# Shaping a minibinder against a bacterial thioredoxin

A tyrosine on one of the target's helices is the landmark of this site, set among prolines and charged side chains. The target is a thiol-disulfide isomerase/thioredoxin from Microbacter margulisiae, and the binder is a 73-residue helical miniprotein. All structures and changes in binding described here come from computer prediction, with no laboratory measurement behind them.

Target sequence: MSLKIRYALFIVLSLLWMGSISLHAEQAKMPPFRITQTNGHVFNAKDLPGGKPTILIYFSPDCGECLEFMDSFFPKIHHFDTANIVMINAMSMQEMIAFADRYNVKQYSNVVVGTEAPRLTIWNYLQISALPYLALYDKDGNEVCSYQQSIPLDDVITLLKRLK

Starting binder sequence: QRYERLFQFMEQVLEQYKKNPDAYEKLLEIYERFEEANESADGDSDEELEELEEELFELIYELEYEEEESKRR

Predicted structure:
Amino acid sequence: MSLKIRYALFIVLSLLWMGSISLHAEQAKMPPFRITQTNGHVFNAKDLPGGKPTILIYFSPDCGECLEFMDSFFPKIHHFDTANIVMINAMSMQEMIAFADRYNVKQYSNVVVGTEAPRLTIWNYLQISALPYLALYDKDGNEVCSYQQSIPLDDVITLLKRLK
Amino acid sequence: QRYERLFQFMEQVLEQYKKNPDAYEKLLEIYERFEEANESADGDSDEELEELEEELFELIYELEYEEEESKRR
Repeated sequence: MSLKIRYALFIVLSLLWMGSISLHAEQAKMPPFRITQTNGHVFNAKDLPGGKPTILIYFSPDCGECLEFMDSFFPKIHHFDTANIVMINAMSMQEMIAFADRYNVKQYSNVVVGTEAPRLTIWNYLQISALPYLALYDKDGNEVCSYQQSIPLDDVITLLKRLK
Repeated sequence: QRYERLFQFMEQVLEQYKKNPDAYEKLLEIYERFEEANESADGDSDEELEELEEELFELIYELEYEEEESKRR
């Protein structure tokens, strides 16, 4: 066995490993979130109806870009009728209630709004660095896509339609 | 690694609780079980890794509750 063959094999394996790192971008599971709804009741990830995709949105009621996104999201919300919609924030109960009233979120049976305040557990787990944040999870809880700040809502709708 | 984000998160949580020996020990045990399961996994241990993730978050939420109660006292 020549030294050149051993060296070439080592180089090939190293290149595959580096490429695999890029291709092995984490397949994230939906975190086991725990949020408090506007009525004070705790809602856990396991309380979601099973066997459905989930749209997780992290936002802040005092974030202008978040409200701009919500103004574009709610007119298109019918595209998400087959999904759970979870809206997580870390603001006060009072600010969250004002948000829920602004968008009349109670009319949507598939929408859950809740705060994780006073902690940022889900924020930190998702490694959020800009708001709004959106992730799409399939029926098994596997992340299909995620976006921060600039959310291409029509692309999300297209991806959701492809899920079975 | 398939669970790189979760491992990074667990390391942050361990650092957060490094001055609480009881919490740190419990968190480290979960981290080590995760590491062991992930090293031997080729898909058969996905259920175990999911159960460990649930256990991790339950512990974190318990620790957060205890901290909030101590602030009220």

The binder's first and third helices meet at that tyrosine, target Tyr125. Helix 1 also reaches target Gln127, while helix 3 runs from target Lys29, past Pro32 and Arg34, to Arg119. Each variant makes one swap in the parent, meaning the best design so far, and is compared with it.

## Along helix 3

What follows from E50N, which puts a shorter, uncharged side chain early in helix 3?

The swap is predicted to be neutral, and the parent stays. Binder Glu50 lies against target Lys29 and forms a salt bridge with it, whereas asparagine only grazes that lysine. Elsewhere, binder Arg2 meets Lys29, binder Glu58 pairs with target Arg34, and binder Glu68 leaves target Pro118. The original bridge may be dispensable, or the new contacts may compensate.

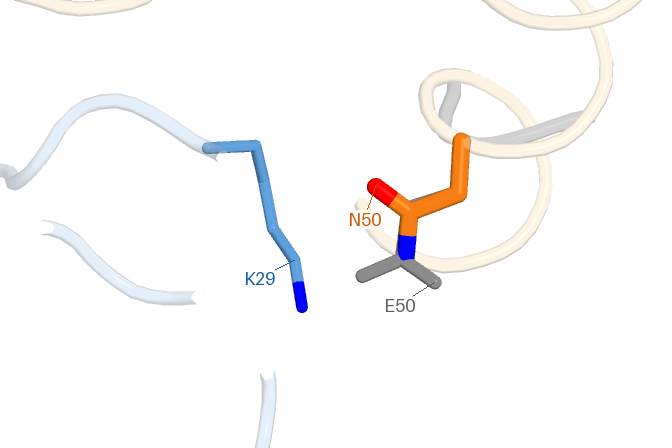
E50N beside target Lys29, with the old side chain in gray, the new one in orange and the target residue in blue. In every panel, a dashed line is a polar contact in that particular model; the text counts only contacts that most of the models share.

How does the binder fare with F57H, a change of ring in the middle of helix 3?

Computed binding goes down sharply, and the swap is dropped. Binder Phe57 nestles among target Pro31, Pro32, Thr121 and Tyr125. The histidine variant cannot be placed reliably on the target, so its contacts are unknown. A smaller, more polar ring probably suits this largely nonpolar surface poorly.

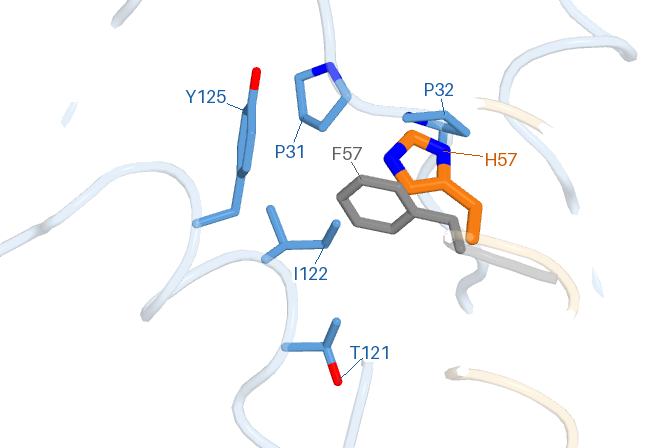
F57H laid onto the parent's pose, with target Pro31, Pro32, Thr121, Ile122 and Tyr125.

Does L49M, trading a branched nonpolar side chain for an unbranched one, make a difference early in helix 3?

By the model, this variant is about as likely to bind as the parent, which is kept. Neither leucine nor methionine makes a lasting contact with the target from here, consistent with the lack of effect.

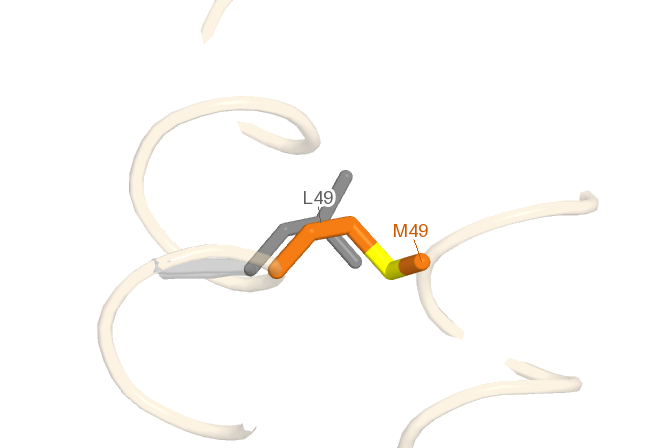
L49M on the binder, with no target residue near enough to be drawn.

What does Y65D do by replacing an aromatic ring with a short acid late in helix 3?

This variant is predicted to bind more tightly and becomes the parent. Binder Tyr65 has no stable partner on the target, but Asp65 forms a salt bridge with target Arg34. The gain plausibly comes from placing a negative charge within reach of the arginine's positive guanidinium group.

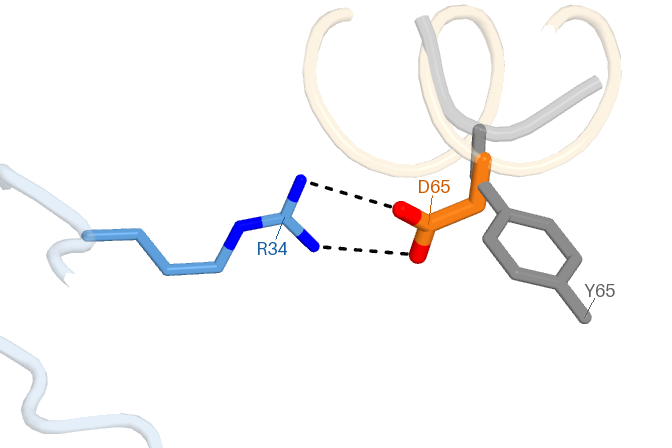
Y65D shown with target Arg34.

## Around target Gln27 and Tyr125

On helix 1, what is the effect of L6Q, which exchanges a hydrocarbon side chain for an amide?

Computed binding goes up, and Gln6 is carried forward alongside Asp65. Binder Leu6 simply rests against target Tyr125. Glutamine keeps that contact and adds hydrogen bonds to Tyr125 and the backbone of target Gln27, while binder Glu53 also settles against the tyrosine. An amide can both donate and accept hydrogen bonds, although these bonds need not be the cause of the gain.

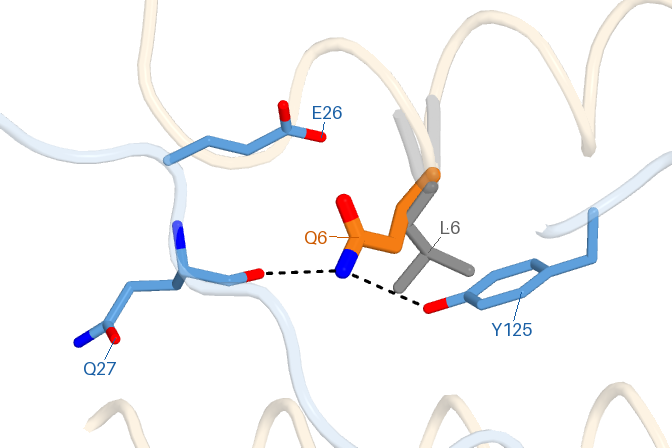
L6Q shown with target Glu26, Gln27 and Tyr125.

And if Q6M then puts methionine at the same position?

Predicted binding is about level, so Gln6 stays. Methionine still touches target Tyr125 but loses glutamine's hydrogen bonds. Binder Glu53 also loses its hold on Tyr125, while binder Tyr61 gains contact with target Thr121. Hydrogen bonding alone therefore seems not to explain glutamine's advantage over leucine. A longer, more flexible side chain, which glutamine and methionine share, may matter more.

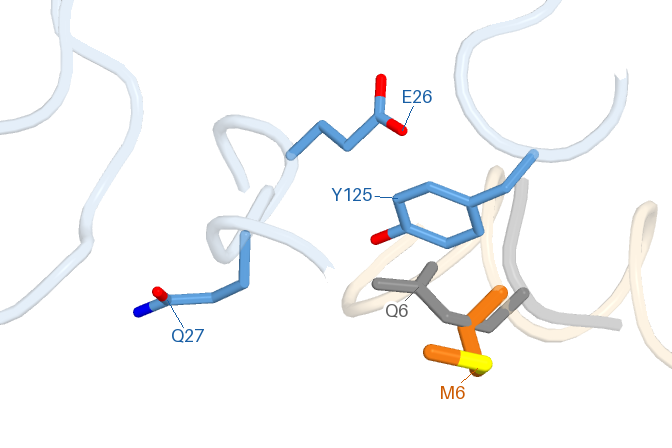
Q6M shown with target Glu26, Gln27 and Tyr125.

What comes of D46P, which introduces proline near the start of helix 3?

The model finds the swap neutral, and it is not adopted. Binder Asp46 only brushes target Gln27, and proline has no persistent target contact, so little is lost at the interface. Proline often disrupts the middle of a helix but is more easily accommodated near its beginning, which may apply here.

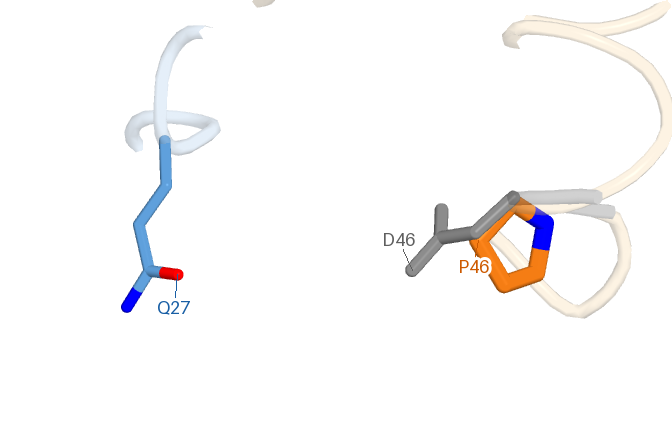
D46P shown with target Gln27.

How does R5K, a swap between positive side chains on helix 1, turn out?

Computed binding hardly moves, and the parent keeps its arginine. Binder Arg5 lies along target Tyr125 and Gln127 and forms a salt bridge with target Glu143. Lysine retains only the Gln127 contact, suggesting that the arginine's other interactions add little.

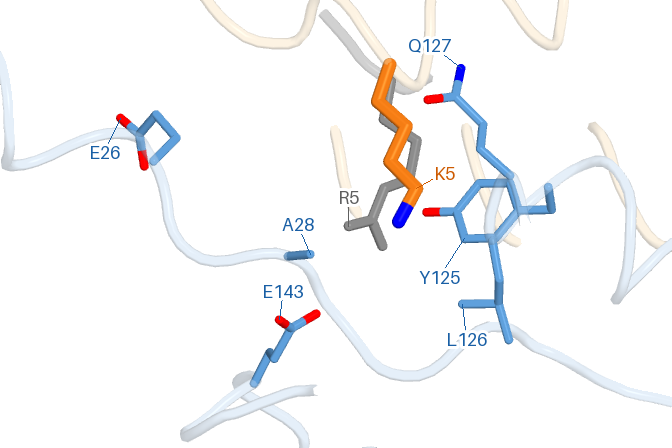
R5K among target Glu26, Ala28, Tyr125, Leu126, Gln127 and Glu143.

## Target Arg34 and the stretch from Arg119 to Gln127

What happens when E64S replaces an acid on helix 3 with a small hydroxyl side chain?

The variant is predicted to bind more weakly and is set aside. In the parent, binder Glu64 forms a salt bridge with target Arg34, leans on Arg119 and hydrogen-bonds to Thr121. Serine reaches only Arg119, touching it and hydrogen-bonding to it.

Nearby contacts shift too: binder Asp65 gains a bridge to target Arg119, while binder Glu67 and Glu68 lose theirs. Serine probably lacks the length and charge to link these parts of the target.

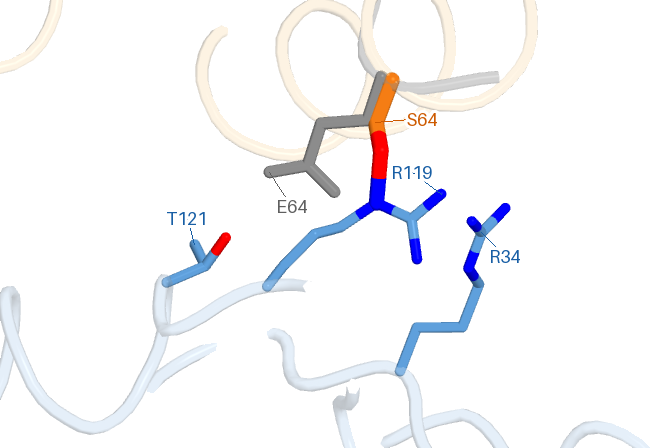
E64S shown with target Arg34, Arg119 and Thr121.

How does a larger aromatic ring on helix 3, Y61W, compare with the parent?

By the model it is less likely to bind, so tyrosine remains. Binder Tyr61 sits against target Phe33 and Arg34 and hydrogen-bonds to the backbone of Pro32 and Arg34. Tryptophan touches these same residues without making the bonds. The likely lesson is that extra ring surface cannot replace a well-placed hydroxyl.

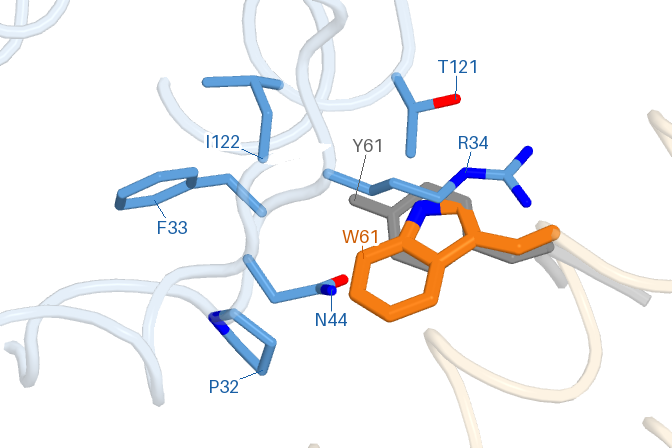
Y61W among target Pro32, Phe33, Arg34, Asn44, Thr121 and Ile122.

Back on helix 1, does it matter when Q8E turns an amide into an acid?

The swap is predicted to be neutral and is not carried forward. Binder Gln8 hydrogen-bonds to target Gln127, and so does glutamate. Their shapes are similar and either can accept a bond from the target's amide, which may be why the added charge has so little effect.

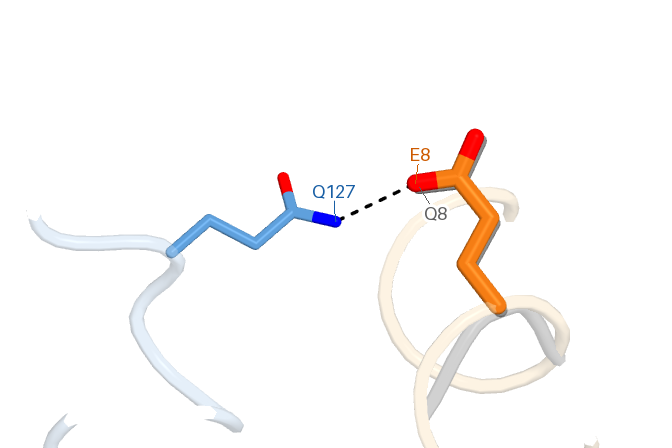
Q8E shown with target Gln127.

What about Y61T, which puts a hydroxyl on a short, branched side chain in helix 3?

This variant is predicted to bind far more weakly, and the parent stands. Where binder Tyr61 engages the target from Pro32 through Arg34, threonine yields no dependable model of the complex. Presumably its hydroxyl cannot reach the target backbone, and it has no ring to cover the surface. That would fit the smaller loss with tryptophan, which at least preserves ring contact.

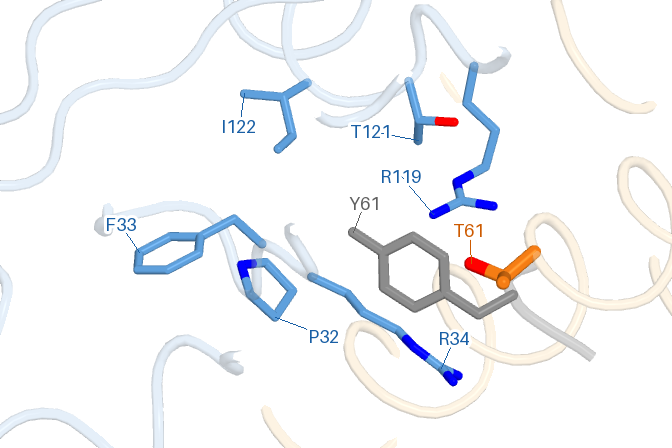
Y61T among target Pro32, Phe33, Arg34, Arg119, Thr121 and Ile122.

## The middle and end of helix 3

Where does reversing a charge with D65K leave the design?

Computed binding goes down, so Asp65 is retained. Its salt bridge with target Arg34 disappears, and lysine finds no regular partner. Binder Glu64 also loses its bridge to Arg34, as does binder Glu68 to target Arg119. Since aspartate outperforms both tyrosine and lysine in the predictions, negative charge appears to be the useful feature.

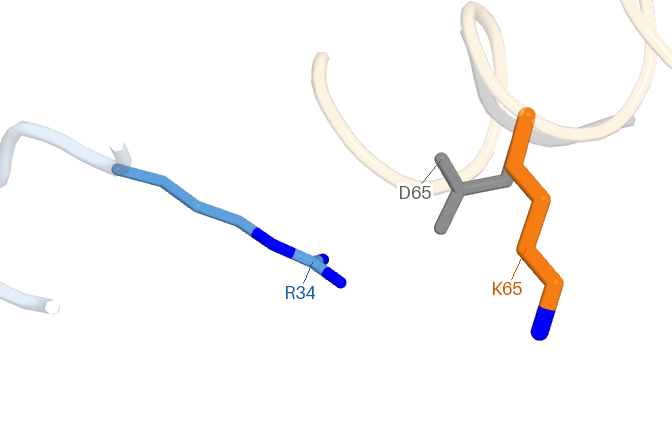
D65K shown with target Arg34.

What is the result of F57Y, which adds a hydroxyl to the ring?

The swap is predicted to be strongly deleterious and is discarded. In this parent, binder Phe57 fits against target Pro32, Thr121 and Tyr125, but the tyrosine variant's placement is too uncertain to read contacts from. The hydroxyl may crowd the site or be buried without a partner. Together with histidine, this points to a preference for a wholly nonpolar ring.

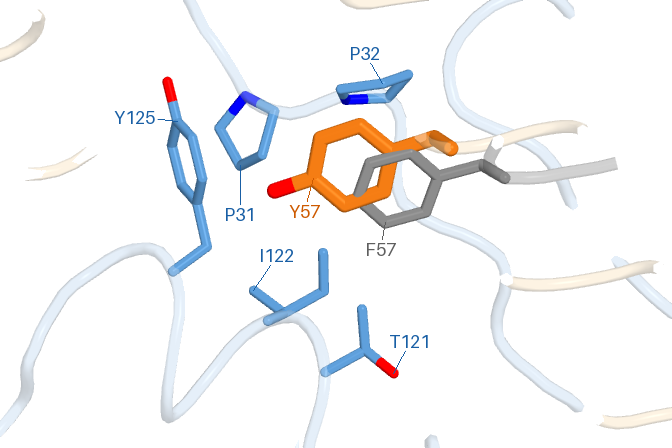
F57Y among target Pro31, Pro32, Thr121, Ile122 and Tyr125.

How does the design respond to E68Q, which removes a charge near the end of helix 3?

It is predicted to bind about as tightly as before, and the parent is unchanged. Binder Glu68 forms a salt bridge with target Arg119, whereas glutamine rests against target Pro118. The bridge may be expendable because binder Glu67 also pairs with that arginine.

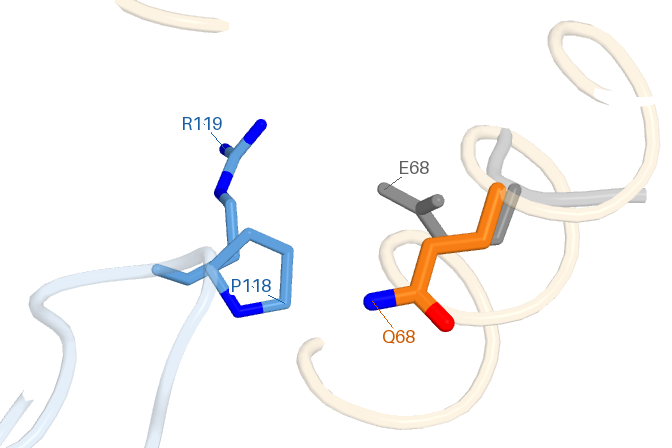
E68Q shown with target Pro118 and Arg119.

One helical turn earlier, what does E64K do by exchanging an acid for a base?

Computed binding goes down steeply, and Glu64 stays. Lysine still lies against target Arg119, but the glutamate's salt bridge to Arg34 and hydrogen bond to Thr121 are gone. Serine loses those too, so the larger drop here plausibly reflects repulsion between lysine and the target's arginines.

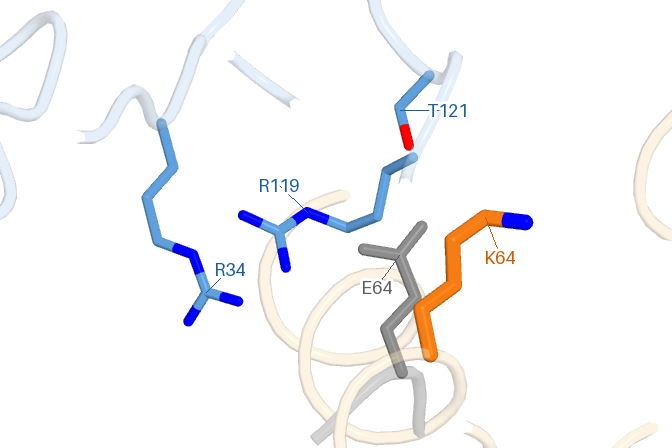
E64K shown with target Arg34, Arg119 and Thr121.

## The whole interface

The best design combines Y65D and L6Q and is predicted to bind much more tightly than the starting binder, with a confidently modelled interface.

Final binder sequence: QRYERQFQFMEQVLEQYKKNPDAYEKLLEIYERFEEANESADGDSDEELEELEEELFELIYELEDEEEESKRR

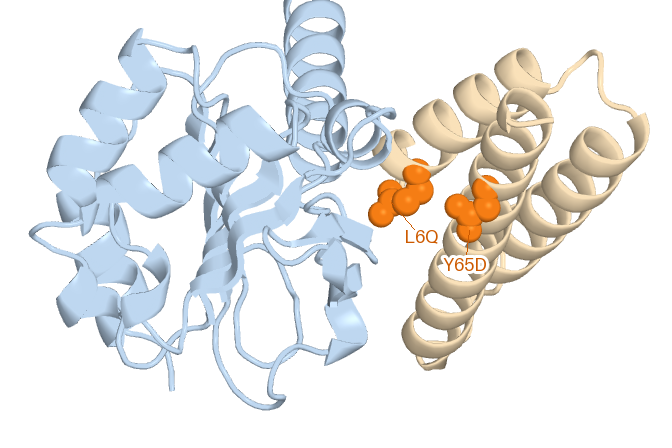
The final complex, with the target in pale blue, the binder in pale orange and the side chains changed by L6Q and Y65D as orange spheres.

The predictions favor an interface built on binder positions 57, 61 and 64. Position 57 calls for phenylalanine's nonpolar ring against target Pro32, Thr121 and Tyr125. Position 61 suits tyrosine, which combines ring contact with hydrogen bonds to the target backbone. Position 64 prefers glutamate, reaching target Arg34 and Thr121, supported by aspartate at 65. On helix 1, glutamine at position 6 is favored over leucine, with methionine doing about as well as glutamine.

Binder positions 5, 8, 46, 49, 50 and 68 each tolerate the one swap tried, even where a salt bridge is lost. By the model, the things to avoid are a polar ring at 57, tryptophan and especially threonine at 61, a short uncharged side chain at 64, and positive charge at 64 or 65, facing the target's arginines.